Editing an antibody against a bacterial glyoxalase domain protein

The target is a glyoxalase/fosfomycin resistance/dioxygenase domain-containing protein from bacteria.

Target sequence: MKLHHTAICVDEIQSAVDWYKNLLAFDVEYQDETWALLSFENTRVALVLPSQHPPHLAFEHEGASTFGEMRTHRDGKESIYVRDPFGNAIELLKPTDERERG

Starting antibody Fv, numbered sequentially along each chain: VH: EVQLVQSGAEVKKPGSSVKVSCKASGYTFTDYAMSWVRQAPGQGLEWMGEIFPFEGLSYYAQKFQGRVTITADESTSTAYMELSSLRSEDTAVYYCARVSPLSTNFAYWGQGTLVTVSS VL: NFMLTQPHSVSESPGKTVTISCTRSSGSIRVHPVQWYQQRPGSAPTTVIYRGNKRPSGVPDRFSGSIDSSSNSASLTISGLKTEDEADYYCQSYDMNLMSHVFGGGTKLTVL

All structures and binding effects described here are computed predictions, not measurements.

We begin with heavy F54Y. Swap it in and the antibody ends up a weaker predicted binder than the starting design. Heavy Phe54, in CDR-H2, lies against target Arg71, His73 and Tyr81 and makes a backbone hydrogen bond to that arginine. Tyrosine adds only a hydroxyl, but the variant cannot be placed reliably, so the cause is unclear. The starting design remains the current lead.

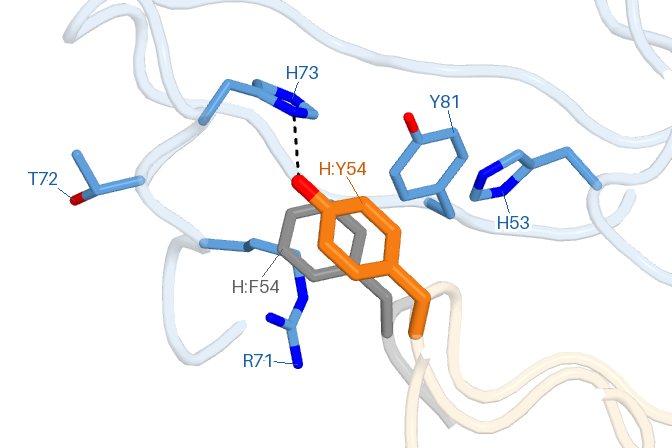
Heavy F54Y near target Arg71, His73 and Tyr81, with the old side chain gray, the new one orange and target residues blue. In every panel, a dashed line is a polar contact in that particular model; the text goes by what most predictions agree on, which may be fewer bonds.

Carrying heavy Y59N in round two, the antibody forms a predicted interaction that roughly matches that of the current lead. Heavy Tyr59, in CDR-H2, rests on target Pro54 and Arg83. Asparagine instead hydrogen-bonds to the arginine, while heavy Leu57 gains contact with target Val82 and Arg83. These gains may offset the loss of the ring. The edit is not kept.

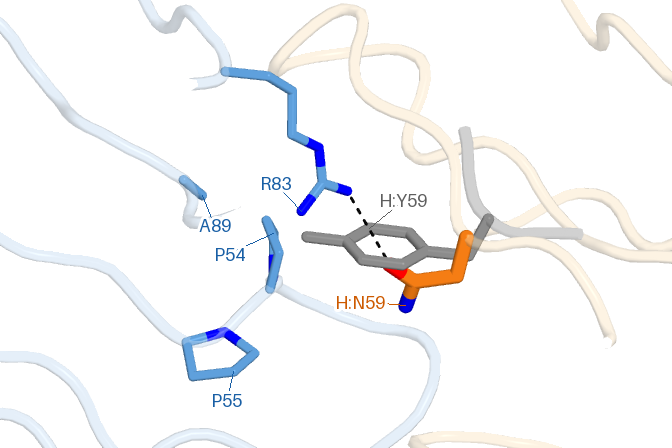
Heavy Y59N beside target Pro54 and Arg83.

Round three tries heavy V99S. With it present, the antibody's hold is expected to loosen greatly. Heavy Val99, in CDR-H3, sits against target Ser51. A smaller, polar serine may fill that space poorly, although there is no dependable model of the variant to confirm this.

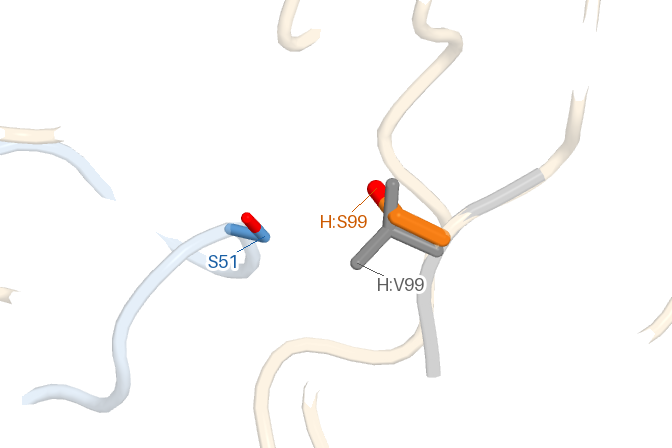
Heavy V99S, overlaid on the earlier design's pose, with target Ser51.

In round four, heavy E55Y sharply weakens predicted binding. Heavy Glu55, in CDR-H2, hydrogen-bonds to target His53 and touches target Pro54 and Tyr81. Tyrosine removes the charge and adds bulk, but its placement is too uncertain to tell which matters.

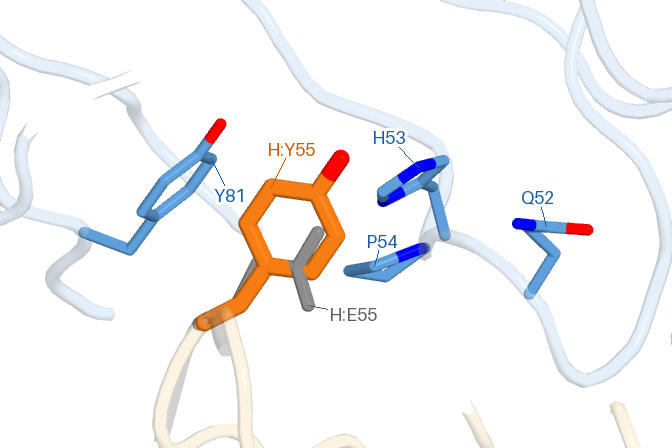
Heavy E55Y, overlaid on the earlier design's pose, with target His53, Pro54 and Tyr81.

Swap in light H101Q for round five and the antibody ends up a far weaker predicted binder. Light His101, in CDR-L3, hydrogen-bonds to target Ser51. Glutamine can also form hydrogen bonds, but may not reproduce the ring's geometry. The variant's structure is too doubtful to check.

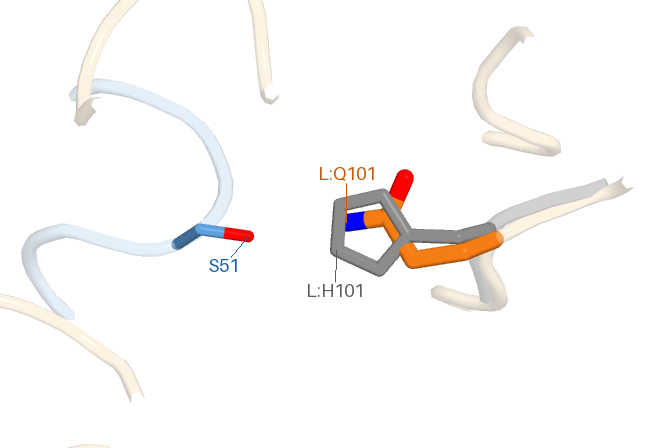
Light H101Q, overlaid on the earlier design's pose, with target Ser51.

Carrying heavy L57Y in round six, the antibody forms a predicted interaction much weaker than the current lead's. Heavy Leu57, in CDR-H2, nestles against target Tyr81 and Ala89. A longer, rigid side chain might crowd this patch, though no trustworthy bound structure emerges.

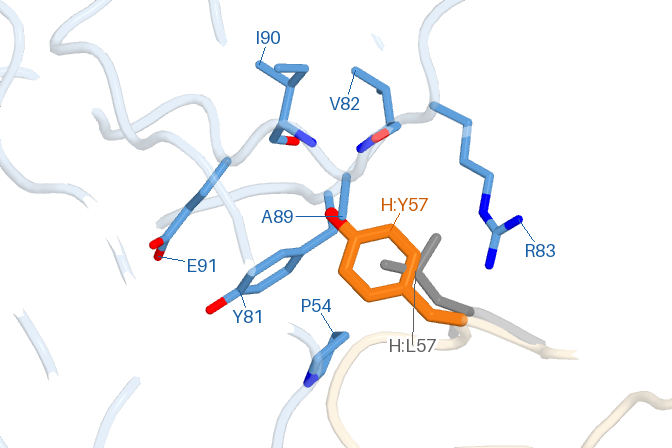
Heavy L57Y, overlaid on the earlier design's pose, with target Tyr81, Arg83 and Ala89.

Round seven tries light P33S. Provided it is present, the antibody's hold is expected to tighten. Proline and serine alike only graze target Asp11 from this CDR-L1 position, so direct contact does not explain the gain. Elsewhere, heavy Pro101 gains backbone hydrogen bonds to target Ser51 and Gln52, and heavy Phe52 shifts from target Ser51 to Pro50. Target Ser51 also loses its packing with heavy Ala33 and its hydrogen bond with heavy Glu50. Removing a rigid proline may let the loops settle differently. This variant becomes the current lead.

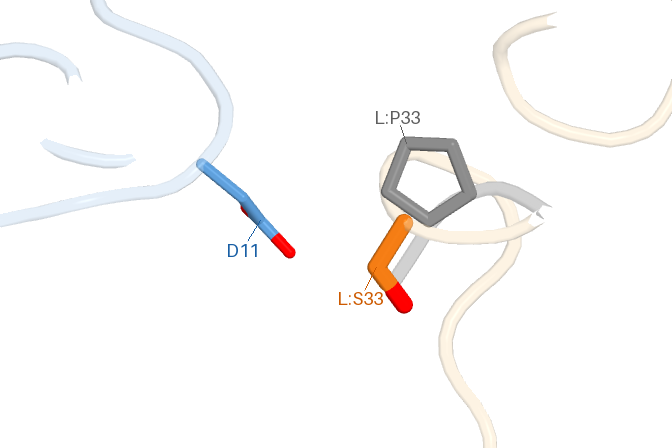
Light P33S near target Asp11.

In round eight, heavy E55Y, now alongside light Ser33, weakens predicted binding. Tyrosine lies against target His53, Pro54 and Tyr81 but lacks glutamate's hydrogen bond to the histidine. Heavy Ala33 also loses its backbone hydrogen bond with target Ser51, and heavy Phe54 leaves target Tyr81, suggesting that the ring disturbs the surrounding fit.

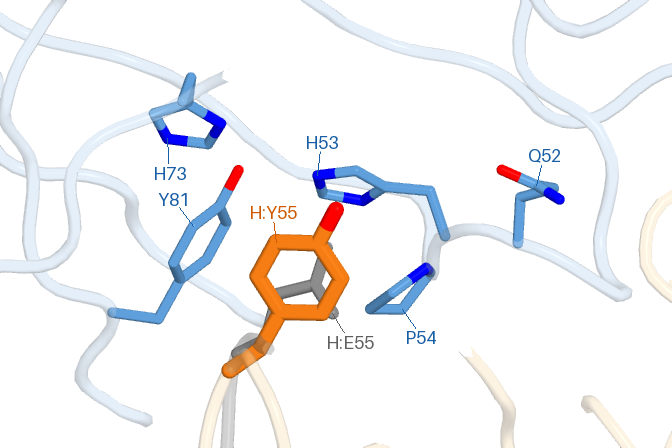
Heavy E55Y among target His53, Pro54 and Tyr81.

Swap in heavy F54I for round nine and the antibody ends up a much weaker predicted binder. In the current lead, heavy Phe54 covers target Arg71, Thr72, His73 and Tyr81. Isoleucine hardly reaches this surface, and the backbone hydrogen bond to the arginine disappears. Together with round one, this suggests a preference for a flat ring without a polar tip.

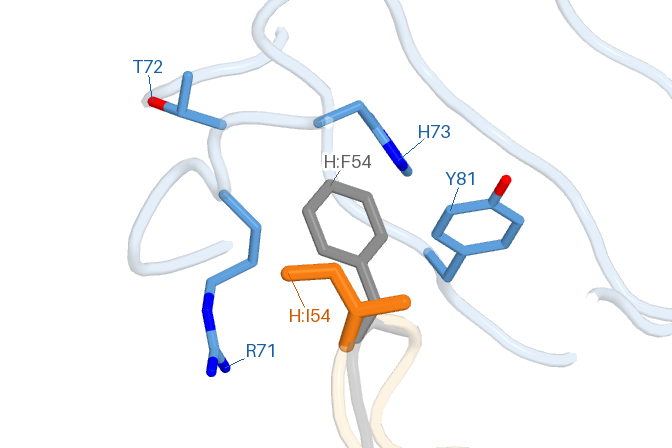
Heavy F54I beside target Arg71, Thr72, His73 and Tyr81.

Carrying heavy E55S in round ten, the antibody forms a predicted interaction far weaker than the current lead's. No reliable placement is found, but serine may be too short to reach target His53. Since small and large neutral replacements both suffer, glutamate's combination of reach and charge probably matters.

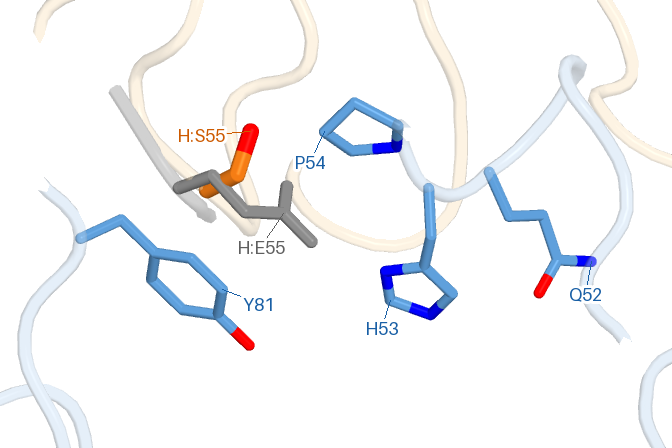
Heavy E55S, overlaid on the earlier design's pose, with target His53, Pro54 and Tyr81.

Round eleven tries light M96K. With it present, the antibody's hold is expected to loosen considerably. Light Met96, in CDR-L3, lies across target Cys9, Val10, Asp11 and Pro50, whereas lysine finds no lasting contact. Light Arg30 loses its salt bridge to target Asp11, and heavy Pro101 loses its backbone hydrogen bonds. Despite the nearby aspartate, this largely nonpolar patch seems unsuited to a charged side chain.

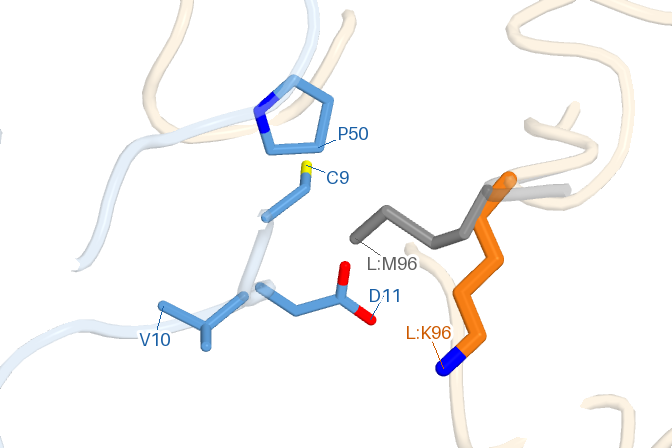
Light M96K near target Cys9, Val10, Asp11 and Pro50.

In round twelve, light M99I strengthens predicted binding. Light Met99, also in CDR-L3, touches target Cys9, Pro54 and Pro55, while isoleucine retains only the last. Some packing elsewhere goes too, so the contacts do not explain the improvement. Perhaps the less flexible, branched side chain steadies the loop. The edit joins light P33S in the current lead.

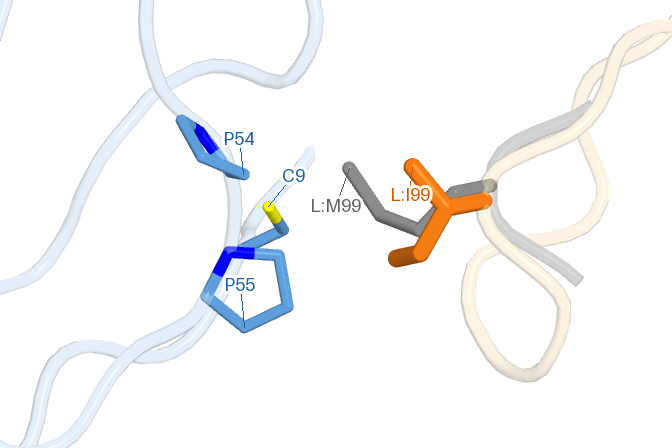
Light M99I near target Cys9, Pro54 and Pro55.

Swap in heavy F52L for round thirteen and the antibody ends up a far weaker predicted binder. Heavy Phe52, in CDR-H2, spans target Gln52, His53 and Pro54. Leucine trades the glutamine for target Ser51. Although some contacts return elsewhere, heavy Ala33 and Pro101 lose their backbone hydrogen bonds to that serine. The ring may help position the target loop for those bonds.

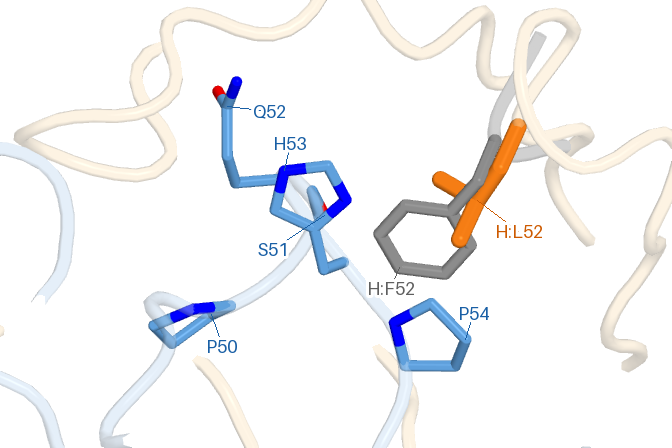
Heavy F52L along the target loop from Pro50 to Pro54.

Carrying heavy P101K in round fourteen, the antibody forms a predicted interaction about equal to the current lead's. At this CDR-H3 position, lysine preserves the backbone hydrogen bonds to target Ser51 and Gln52, which may explain the tolerance. It adds contact with target Thr34, while losses elsewhere include heavy Ala33's backbone bond. Proline is retained.

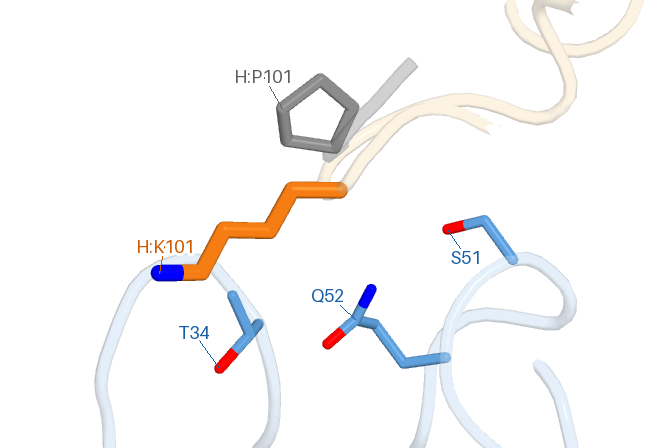
Heavy P101K near target Thr34, Ser51 and Gln52.

Round fifteen tries heavy E55Y on top of light P33S and M99I. With it present, the antibody's hold is expected to loosen greatly. This time tyrosine keeps the hydrogen bond to target His53 and the contacts with target Pro54 and Tyr81, so these alone are not enough. As in round eight, heavy Ala33 loses its backbone bond, but that also happens without a clear penalty in round fourteen. Losing glutamate's charge or shape remains the likelier explanation.

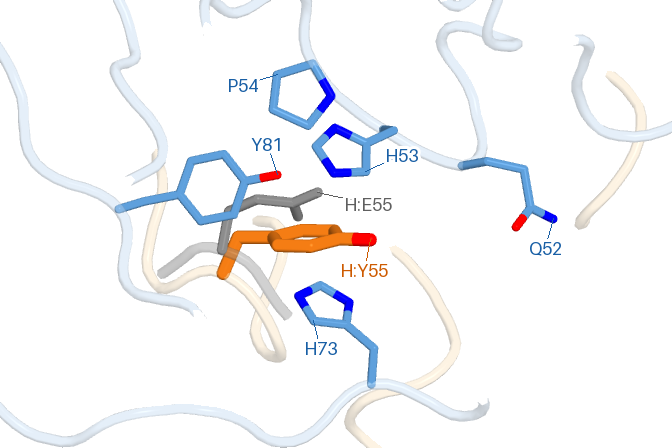
Heavy E55Y with target His53, Pro54, His73 and Tyr81.

In round sixteen, heavy D31F greatly weakens predicted binding. Heavy Asp31, in CDR-H1, forms a salt bridge with target Arg74 in the starting design, but only brushes target Ser51 and Gln52 in the current lead. Such slight contact does not explain the loss, and the variant cannot be placed with confidence.

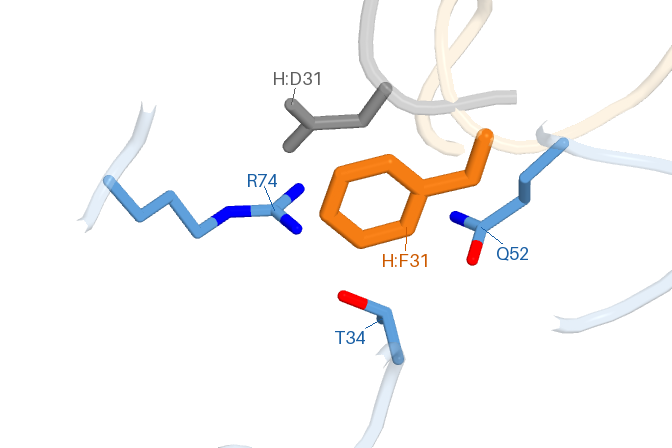
Heavy D31F near target Thr34, Gln52 and Arg74.

Swap in heavy L102R for round seventeen and the antibody ends up a weaker predicted binder. Heavy Leu102, in CDR-H3, rests on target Glu33. Arginine forms a salt bridge with that glutamate and also reaches target Leu49, but neighboring heavy Pro101 loses its backbone hydrogen bonds to target Ser51 and Gln52. The new charge pair apparently does not repay the rearrangement.

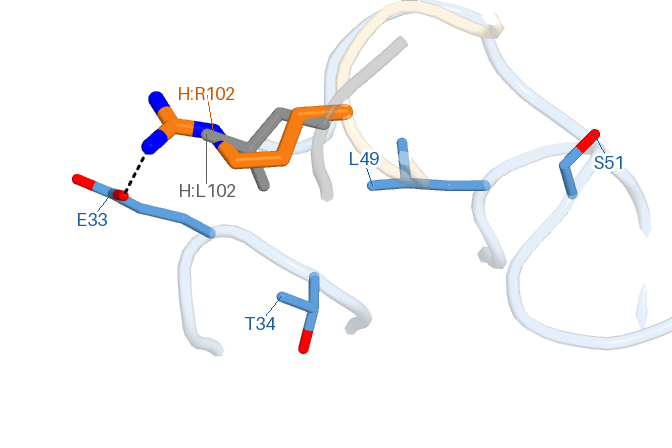
Heavy L102R near target Glu33, Leu49 and Ser51.

The best design overall carries light P33S and light M99I. It is predicted to bind far better than the starting design, with moderate confidence in the modelled interface.

Final sequence: VH: EVQLVQSGAEVKKPGSSVKVSCKASGYTFTDYAMSWVRQAPGQGLEWMGEIFPFEGLSYYAQKFQGRVTITADESTSTAYMELSSLRSEDTAVYYCARVSPLSTNFAYWGQGTLVTVSS VL: NFMLTQPHSVSESPGKTVTISCTRSSGSIRVHSVQWYQQRPGSAPTTVIYRGNKRPSGVPDRFSGSIDSSSNSASLTISGLKTEDEADYYCQSYDMNLISHVFGGGTKLTVL

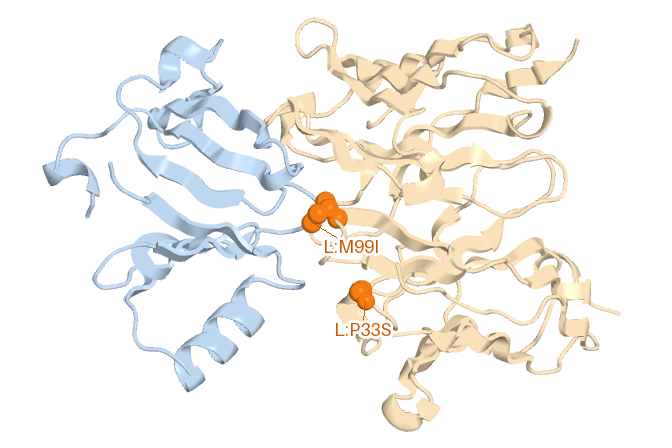
The whole final complex, with the target pale blue, the antibody pale orange and the side chains from light P33S and M99I as orange spheres.

The predictions favor a binder that holds the target loop from Pro50 to Pro55, with backbone hydrogen bonds from heavy Ala33 and Pro101, an aromatic ring at heavy 52 and a compact nonpolar valine at heavy 99. They favor phenylalanine at heavy 54 against target Arg71 to His73, glutamate at heavy 55 beside target His53, and leucine at heavy 57 against target Tyr81 and Ala89. In the light chain they prefer methionine at 96 over target Cys9 and Val10, isoleucine at 99 against target Pro55, and serine at 33. Heavy 59 tolerates asparagine, and heavy 101 tolerates lysine.

The predictions argue against tyrosine at heavy 54, 55 or 57, against smaller side chains at heavy 52, 54, 55 or 99, and against positive charge at light 96 or heavy 102. They also counsel caution with heavy Asp31 and light His101, where the replacements tried are costly even though neither residue makes a firm target contact in the final model.